# Mutating a minibinder against a Bacteroidales GLPGLI family protein

The target is a GLPGLI family protein from Bacteroidales. Its site comprises a helix, the turn and strand that follow it, and several nearby loops.

Target sequence: MRKIYLFLVGLCWFLPTNAQLPVIPVSIDKYTVIDTINYFVTYELTIVNNPEESKKPAKDIVVLEVGNKILKSYSKLLYQADSIISILTKKGTRAVPLFQELVPPVIVYKNYPKGENTVVYRTFMSGPIMEYVENIPTFEWKVFTEKQTILGYTCQKATTSFRGRVYEAWFTPEIPIKEGPYKFAGLPGLILQIADAQNHYSYTCIGIQKSNKKTPIVFWEWDTQKTNREKLNSMIKRMHQQPADFAVSIGTKLRYPGKSEAEVKKISYPYNPIELE

Starting minibinder, 93 residues: RIRIVVRVGDEPYVEIEQDRDDDDDFFDVDIDDLLDDLQEELDEMGDDLEVRADVEDDTIIFRVYDKETGELVARLMVLVDDDQLDKFRARRR

Structure prediction before any mutation:
Amino acid sequence: MRKIYLFLVGLCWFLPTNAQLPVIPVSIDKYTVIDTINYFVTYELTIVNNPEESKKPAKDIVVLEVGNKILKSYSKLLYQADSIISILTKKGTRAVPLFQELVPPVIVYKNYPKGENTVVYRTFMSGPIMEYVENIPTFEWKVFTEKQTILGYTCQKATTSFRGRVYEAWFTPEIPIKEGPYKFAGLPGLILQIADAQNHYSYTCIGIQKSNKKTPIVFWEWDTQKTNREKLNSMIKRMHQQPADFAVSIGTKLRYPGKSEAEVKKISYPYNPIELE
Amino acid sequence: RIRIVVRVGDEPYVEIEQDRDDDDDFFDVDIDDLLDDLQEELDEMGDDLEVRADVEDDTIIFRVYDKETGELVARLMVLVDDDQLDKFRARRR
Repeated sequence: MRKIYLFLVGLCWFLPTNAQLPVIPVSIDKYTVIDTINYFVTYELTIVNNPEESKKPAKDIVVLEVGNKILKSYSKLLYQADSIISILTKKGTRAVPLFQELVPPVIVYKNYPKGENTVVYRTFMSGPIMEYVENIPTFEWKVFTEKQTILGYTCQKATTSFRGRVYEAWFTPEIPIKEGPYKFAGLPGLILQIADAQNHYSYTCIGIQKSNKKTPIVFWEWDTQKTNREKLNSMIKRMHQQPADFAVSIGTKLRYPGKSEAEVKKISYPYNPIELE
Repeated sequence: RIRIVVRVGDEPYVEIEQDRDDDDDFFDVDIDDLLDDLQEELDEMGDDLEVRADVEDDTIIFRVYDKETGELVARLMVLVDDDQLDKFRARRR
């Protein structure tokens, strides 16, 4: 069974529908401790990067670290890659990932600074790591009487519109944490499931673990380029739609075997961001 | 300069060309020692991962598996010089 599943995973990697430049792992050795973890909330995230090919969503594991004052939402897959590369680099070598899910390369430090979110986004290859700060978004939730049991918790339905997408969430008052994955917050209980109406971004909680160790929440001290949300969204769009130009802008050159420079310049990747506005 | 090849099956899919700094001492490490050290650190972190190394087309590939499911979770091309590659190959005959 393991060998058959591994073979199928390998076949999915070779399909052209997921052709995109990688996000290169970075060192996580430099950090500042900013809080202590009380809970780890783990979500399975499914992503439809190309709406024209929705049968093959990408999958990620998103961790929400719940601190005393600060929360941190990040990709476990990207963290594991960073961790392995940090170890290899300290031991005197470098490695390049050859198999990578196309997951959102975003970290949200919630309520850091206080009253604001710090958002860190990693661009393709050796491109800049972008950072912006925004006020914590206000969500206008509509709460319904419908109930569902998720992981043994009684959850209620709620809906909101946020930055061009309509979301349906299921939250449990049994866990009085008014938070969720990514930027989602403001319900009177922990969000255990949230997805947009087109099911392009779907978070489902798969585990909640209380921390009885004093594990820190860390802010990774990467050399970031400061920006704002609107400029970053424009850059992410150009990065997907004009990847050859992006590569030149970061000091490298995109090549495909058997393609001329003119053909490579016309390559465009699918672009379906979580925030449409 | 280093030529990084991202492969899909038997054909190159994306060829990434990067200029390289004169930092050649990153290639002095013994790859088997690196593999053992990486595995030891992963075990200490409690991540339940297993790393295996192979040679493919004159490159060294590390594959990372979930120990419980056997699923491949990462594949890495390790950047090596010819001496490191030859030494690694000699031990795997």

At the start, the binder's first helix lies against target Ile84, Ile87, Leu88 and Lys91, while its fifth strand pairs with the backbone of target Val96 and Leu98. All structures and outcomes here are computed predictions, and real binding may differ. Each mutant is made from the working design, the best binder up to that point.

## Pro12 to Ile, Asp37 to Gln, Glu41 to Lys, Met77 to Lys

With these mutations in place, the binder is predicted to underperform the working design, and it cannot be placed reliably. Binder Asp37 and Glu41 originally form salt bridges with target Lys91. Removing both acids and adding a positive charge plausibly hurts, as may putting lysine beside target Leu98.

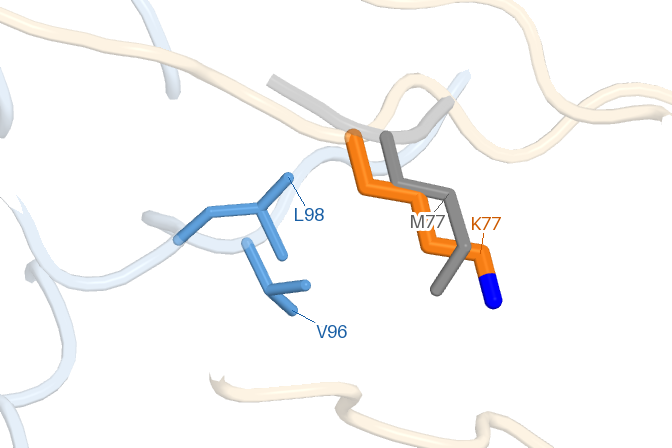
Met77 to Lys beside target Val96 and Leu98, with the old side chain gray, the new one orange and target residues blue. Dashes in these pictures mark polar contacts in a single prediction; only those that persist from model to model count as bonds in the text.

## Val14 to Lys, Glu17 to Lys, Glu71 to Lys, Arg75 to Lys

Predicted binding after these mutations is on par with the working design, which stays. Binder Lys75 keeps the backbone hydrogen bond to target Leu98. The pose shifts and contacts with target Thr252, Arg255 and Tyr256 disappear, suggesting that they contribute little at this stage.

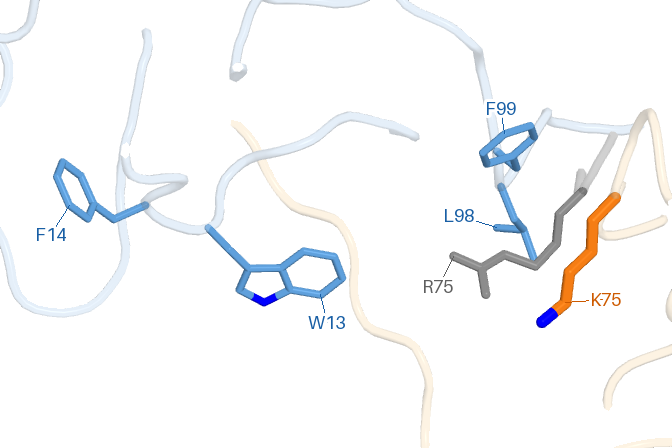
Arg75 to Lys near target Leu98 and Phe99.

## Phe26 to Leu

Relative to the working design, computed binding is essentially unchanged by Phe26 to Leu, and the mutation is not kept. The ring rests on target Gly92 and Arg94, whereas leucine, in a shifted pose, only grazes Gly92. That packing seems dispensable here.

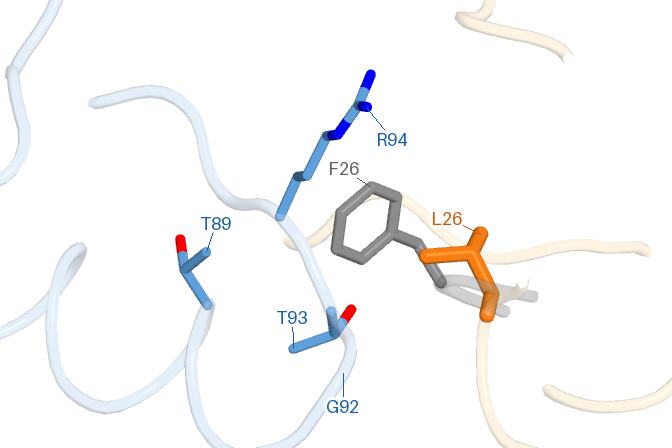
Phe26 to Leu near target Gly92, Thr93 and Arg94.

## Phe62 to Tyr, Glu68 to Pro, Leu79 to Asp

Swapped into the working design, these mutations impair predicted binding and leave the binding mode uncertain. Binder Phe62 normally meets target Leu88, and binder Leu79 covers target Arg94 and Val96. Added polarity may suit those contacts poorly, though proline could also strain its loop.

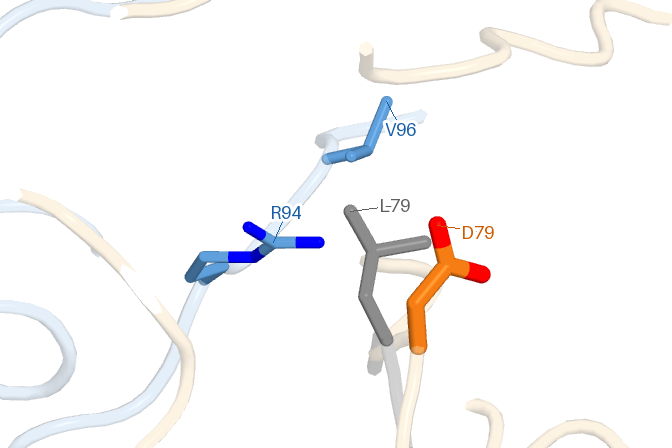
Leu79 to Asp beside target Arg94 and Val96.

## Gln18 to Ile

Against the target, Gln18 to Ile makes for a far better predicted binder and gives the new working design. On the second strand, glutamine only brushes target Ser126 and Thr252, while isoleucine settles against Ser126. The pose shifts, bringing binder Val8 onto target Tyr269 and binder Val14 and Ile16 onto target Leu254, although binder Asp37 loses its salt bridge. A nonpolar, strand-favoring side chain may seat this edge of the sheet better.

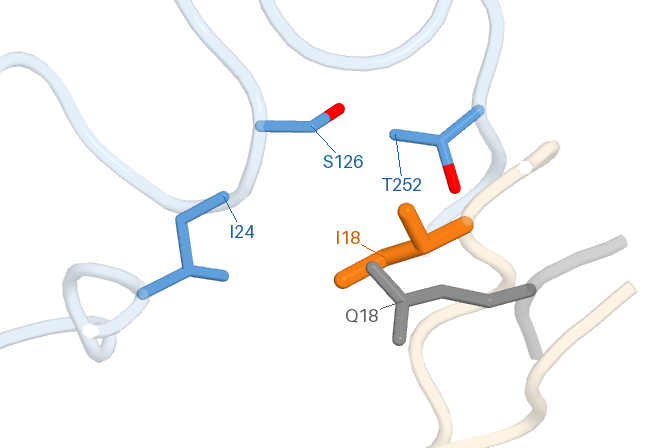
Gln18 to Ile among target Ile24, Ser126 and Thr252.

## Val14 to Phe

With Val14 to Phe in place, the modelled binder underperforms the working design. The ring reaches target Leu21 and Pro22, but binder Val8, Tyr13 and Ile16 lose target Tyr269, Pro257 and Pro22, respectively. The extra bulk appears to gain contacts at its neighbors' expense.

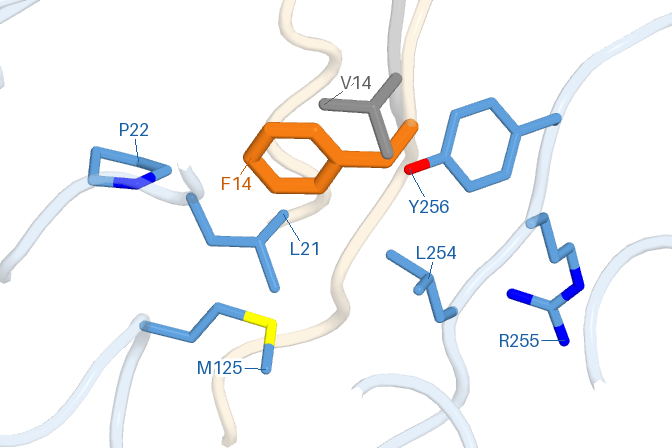
Val14 to Phe near target Leu21, Pro22, Leu254 and Tyr256.

## Ala74 to Gly, Leu76 to Phe, Val78 to Tyr

Expected binding after these fifth-strand mutations is far worse than the working design's, and no dependable pose emerges. Binder Leu76 normally nestles among target Ala81, Ile84, Ile85 and Pro97. Two new rings may crowd this face, while glycine may loosen the strand.

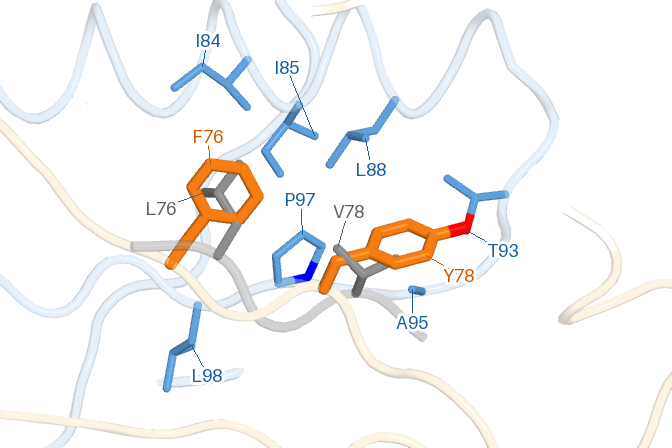
Leu76 to Phe and Val78 to Tyr near target Ile84, Ile85, Ala95 and Pro97.

## Arg7 to Lys, Ile18 to Phe, Phe27 to Leu, Leu79 to Val

Relative to the working design, predicted binding deteriorates for this mutant. Binder Val79 preserves the backbone hydrogen bonds to target Thr93 and Arg94. Binder Phe18, however, trades target Ser126 for Ile24 and Val96, and two of the contacts that arrived with isoleucine vanish. Position 18 is thus a likely, though unproven, cause.

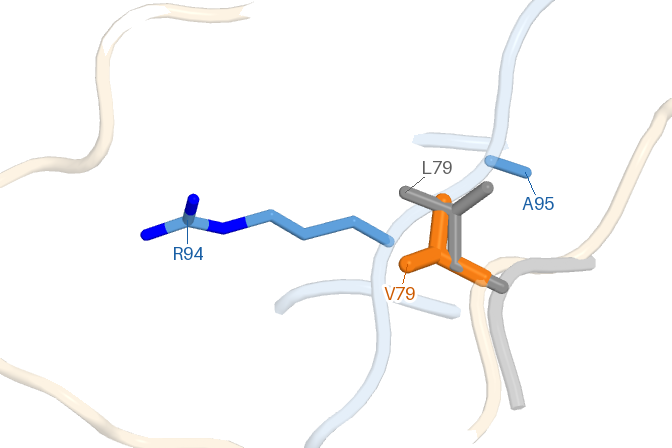
Leu79 to Val beside target Arg94 and Ala95.

## Val14 to Phe, Asp33 to Glu, Leu76 to Val

Introduced into the working design, these mutations weaken computed binding. Binder Phe14 again widens its reach while neighbors lose packing. The shorter binder Val76 exchanges target Ala81 for Ala95, and binder Glu33 has no lasting contact. Since Val14 to Phe is unfavorable alone, the effect of Val76 is unclear.

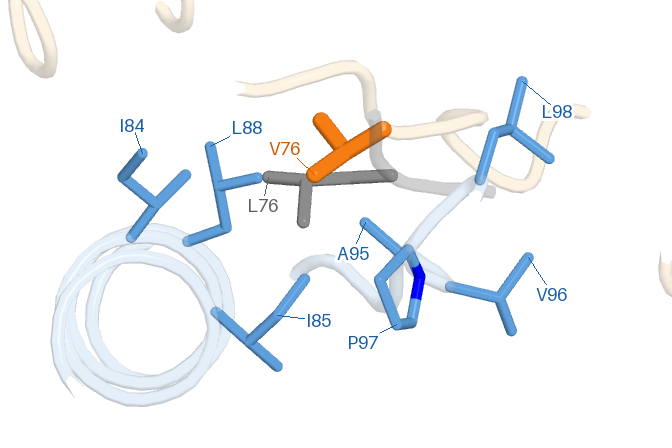
Leu76 to Val among target Ile84, Ile85, Ala95 and Pro97.

## Tyr13 to Trp, Ile16 to Lys, Glu17 to Asp, Leu38 to Val

These mutations make for a far worse predicted binder, with no trustworthy placement. Binder Ile16 normally meets target Pro22, Met125 and Leu254, nonpolar surroundings that probably disfavor lysine. Shortening binder Leu38 may also loosen its hold on target Ile84, Ile87 and Leu88.

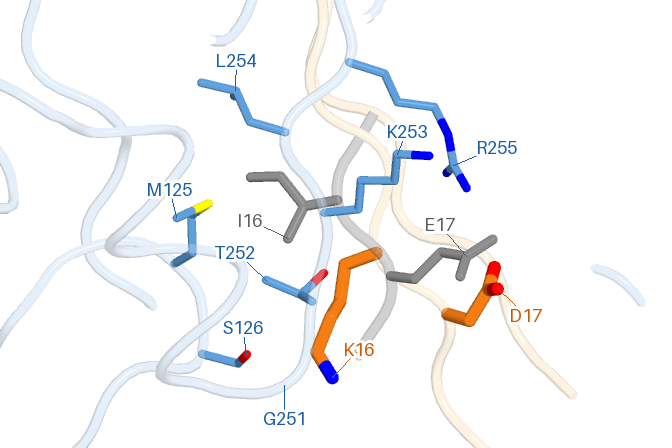
Ile16 to Lys and Glu17 to Asp near target Met125, Thr252, Leu254 and Arg255.

## Val14 to Phe, Ala74 to Phe, Leu79 to Glu

With these mutations, the binder is predicted to outbind the working design, and all three carry forward. Binder Ala74 scarcely reaches target Ile84, whereas Phe74 spans target Gln80, Ala81, Ile84 and Phe99. Binder Glu79 keeps the backbone bond to target Arg94 but loses that to Thr93, and the shifted pose brings binder Leu42 onto target Ile84. Filling the space at position 74 is a plausible source of the gain, given how Val14 to Phe fares alone, but no mutant isolates it.

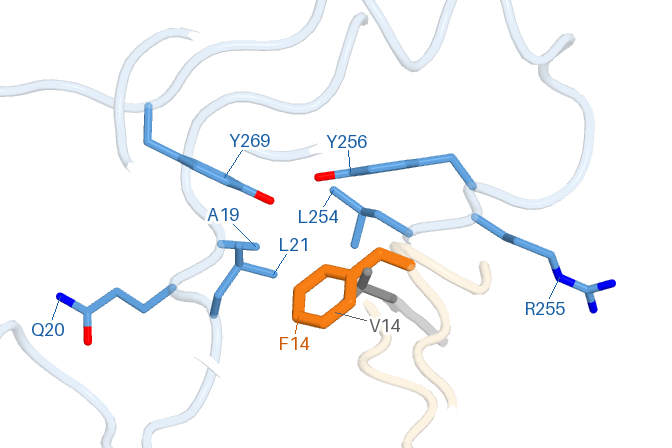
Val14 to Phe near target Leu21, Leu254 and Tyr256.

## Tyr13 to Asp, Phe26 to Leu, Leu76 to Val, Ala90 to Arg

Modelled binding after these mutations is far worse than that of the working design. Binder Asp13 gives up packing against target Ala19, binder Leu26 largely leaves the target turn at Gly92 to Arg94, and binder Val76 loses target Ile84 and Pro97. These losses seem to outweigh gains elsewhere, including a restored salt bridge to target Lys91.

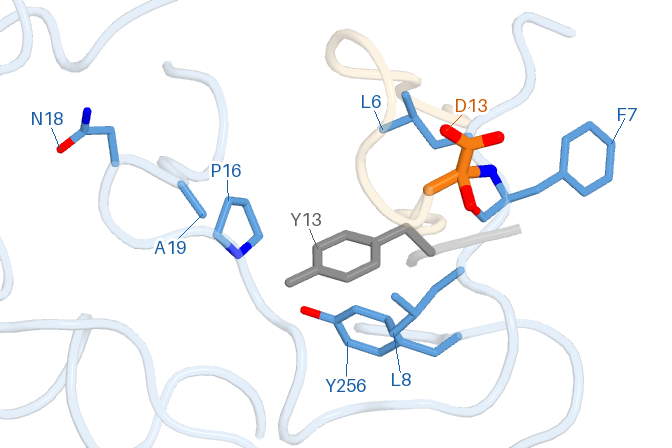
Tyr13 to Asp near target Phe7, Leu8, Ala19 and Tyr256.

## Phe14 to Leu, Phe74 to Ala, Leu76 to Ile, Val78 to Ile

Compared with the working design, predicted binding deteriorates sharply, and the pose becomes unreliable. Alanine at binder position 74 removes the ring lying between the target helix and target Phe99. This fits a role for that ring, although the other changes of shape may contribute.

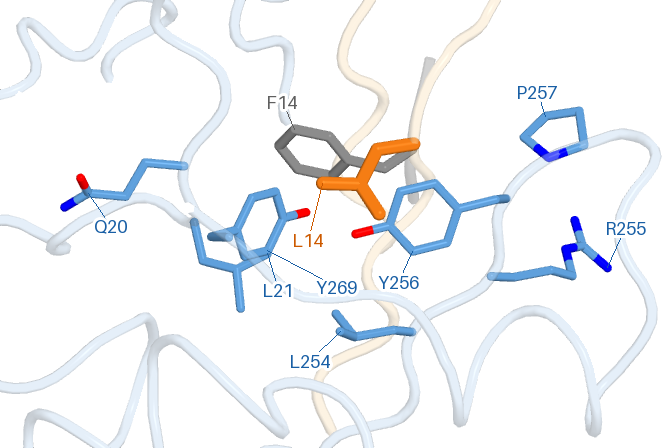
Phe14 to Leu near target Leu21, Leu254 and Tyr256.

## Arg7 to Gly, Arg20 to Asp, Phe26 to Leu, Met77 to Thr

Swapped into the working design, this set impairs expected binding. Binder Asp20 removes a like charge near target Arg94, but loses the packing there and forms no salt bridge. Binder Leu26 only skims the target turn, while binder Thr77 retains the backbone bond to target Val96. Thinner packing around the turn may explain the decline, and glycine could destabilize the first strand.

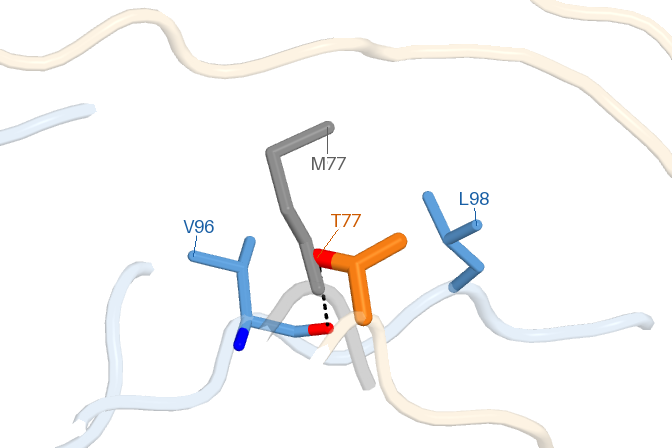
Met77 to Thr beside target Val96 and Leu98.

## Val6 to Phe, Asp54 to Val, Val73 to Leu, Met77 to Leu

Against the target, these mutations make for a better computed binder, which becomes the working design. Binder Phe6 and Leu77 both gain contact with target Leu98, plausibly giving the paired strands more nonpolar cover. Binder Leu73 keeps target Leu77, binder Val54 makes no lasting contact, and a shift brings binder Leu49 onto target Gln80. The individual contributions cannot be separated.

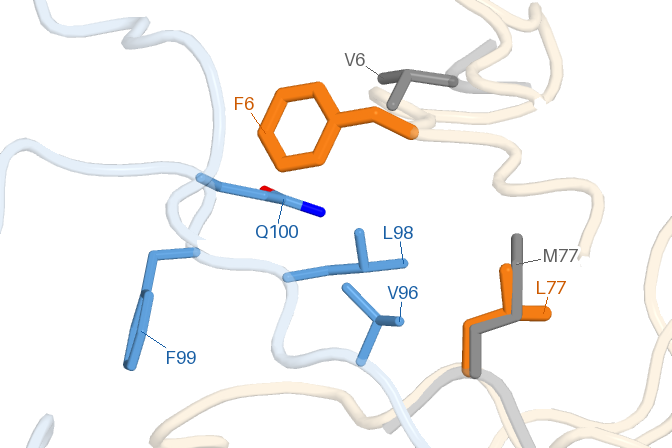
Met77 to Leu and Val6 to Phe near target Val96, Leu98, Phe99 and Gln100.

## Glu11 to Lys, Phe27 to Tyr, Val78 to Glu

With these mutations in place, the binder is predicted to fall far short of the working design. Where valine makes only light contact, binder Glu78 presses against target Ala95 to Pro97 and hydrogen bonds to the Val96 backbone. Yet the pose shifts, breaking the backbone bond to target Leu98 and pulling binder Phe62 and Leu73 off the target helix. Accommodating the longer, charged side chain may pry the interface out of position.

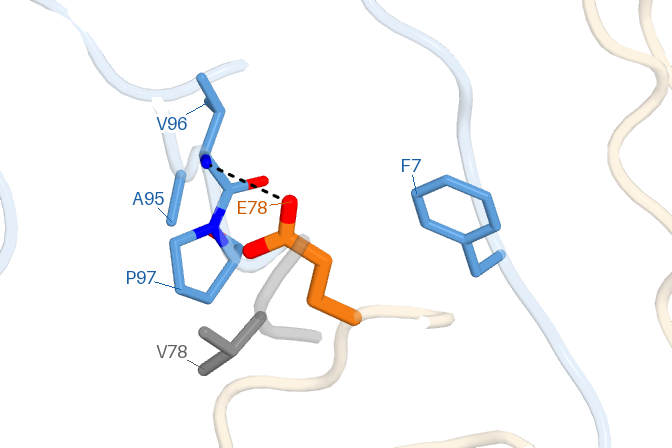
Val78 to Glu near target Phe7, Ala95, Val96 and Pro97, with the old binder laid onto the new pose.

## Arg1 to Lys

Predicted binding after Arg1 to Lys is on par with the working design, so arginine stays. It only grazes target Arg2 and Tyr5, and lysine has no lasting contact. The shifted pose adds some packing elsewhere without evident benefit.

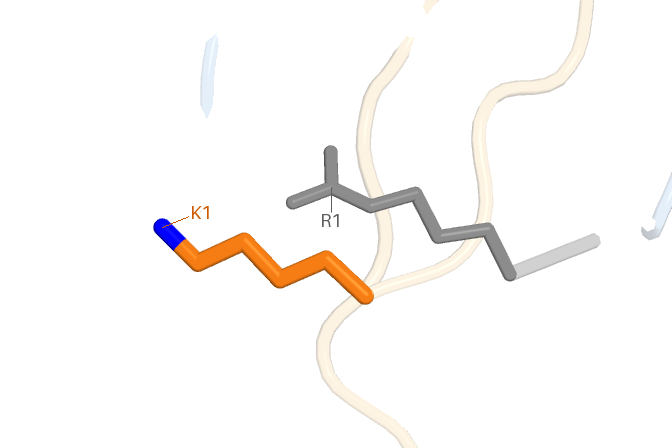
Arg1 to Lys, with the old binder laid onto the new pose and no target residue close enough to draw.

## What this target wants from a binder

The best design combines Gln18 to Ile with the two retained sets: Val14 to Phe, Ala74 to Phe and Leu79 to Glu, then Val6 to Phe, Asp54 to Val, Val73 to Leu and Met77 to Leu. It is predicted to bind far better than the start, with a confidently modelled interface.

Final sequence: RIRIVFRVGDEPYFEIEIDRDDDDDFFDVDIDDLLDDLQEELDEMGDDLEVRAVVEDDTIIFRVYDKETGELLFRLLVEVDDDQLDKFRARRR

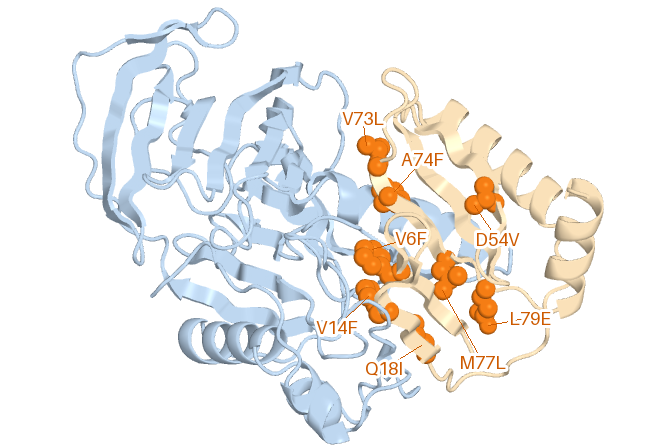
The final complex, with the target pale blue, the binder pale orange and side chains that differ from the start as orange spheres.

The predictions favor backbone pairing from binder positions 75, 77 and 79 to target Leu98, Val96 and Arg94. These bonds survive several side-chain changes, and nonpolar packing surrounds them. Binder Ile4, Phe6 and Leu77 cover the target strand, while binder Leu34, Leu38, Phe62, Phe74 and Leu76 hold the target helix, with acidic residues at 37 and 41 facing target Lys91. Isoleucine at binder position 18 gives the only gain traced to one mutation, perhaps by adjusting the pose, since it is not among the final contacts.

The predictions disfavor phenylalanine at binder position 14 on its own, although it is carried in a favorable set. Combined mutants argue more tentatively against lysine at 16, 41 or 77, bulky or charged residues at 78, replacing Leu76 and shrinking Phe74. New contacts appear most useful when they leave the strand pairing and helix packing intact.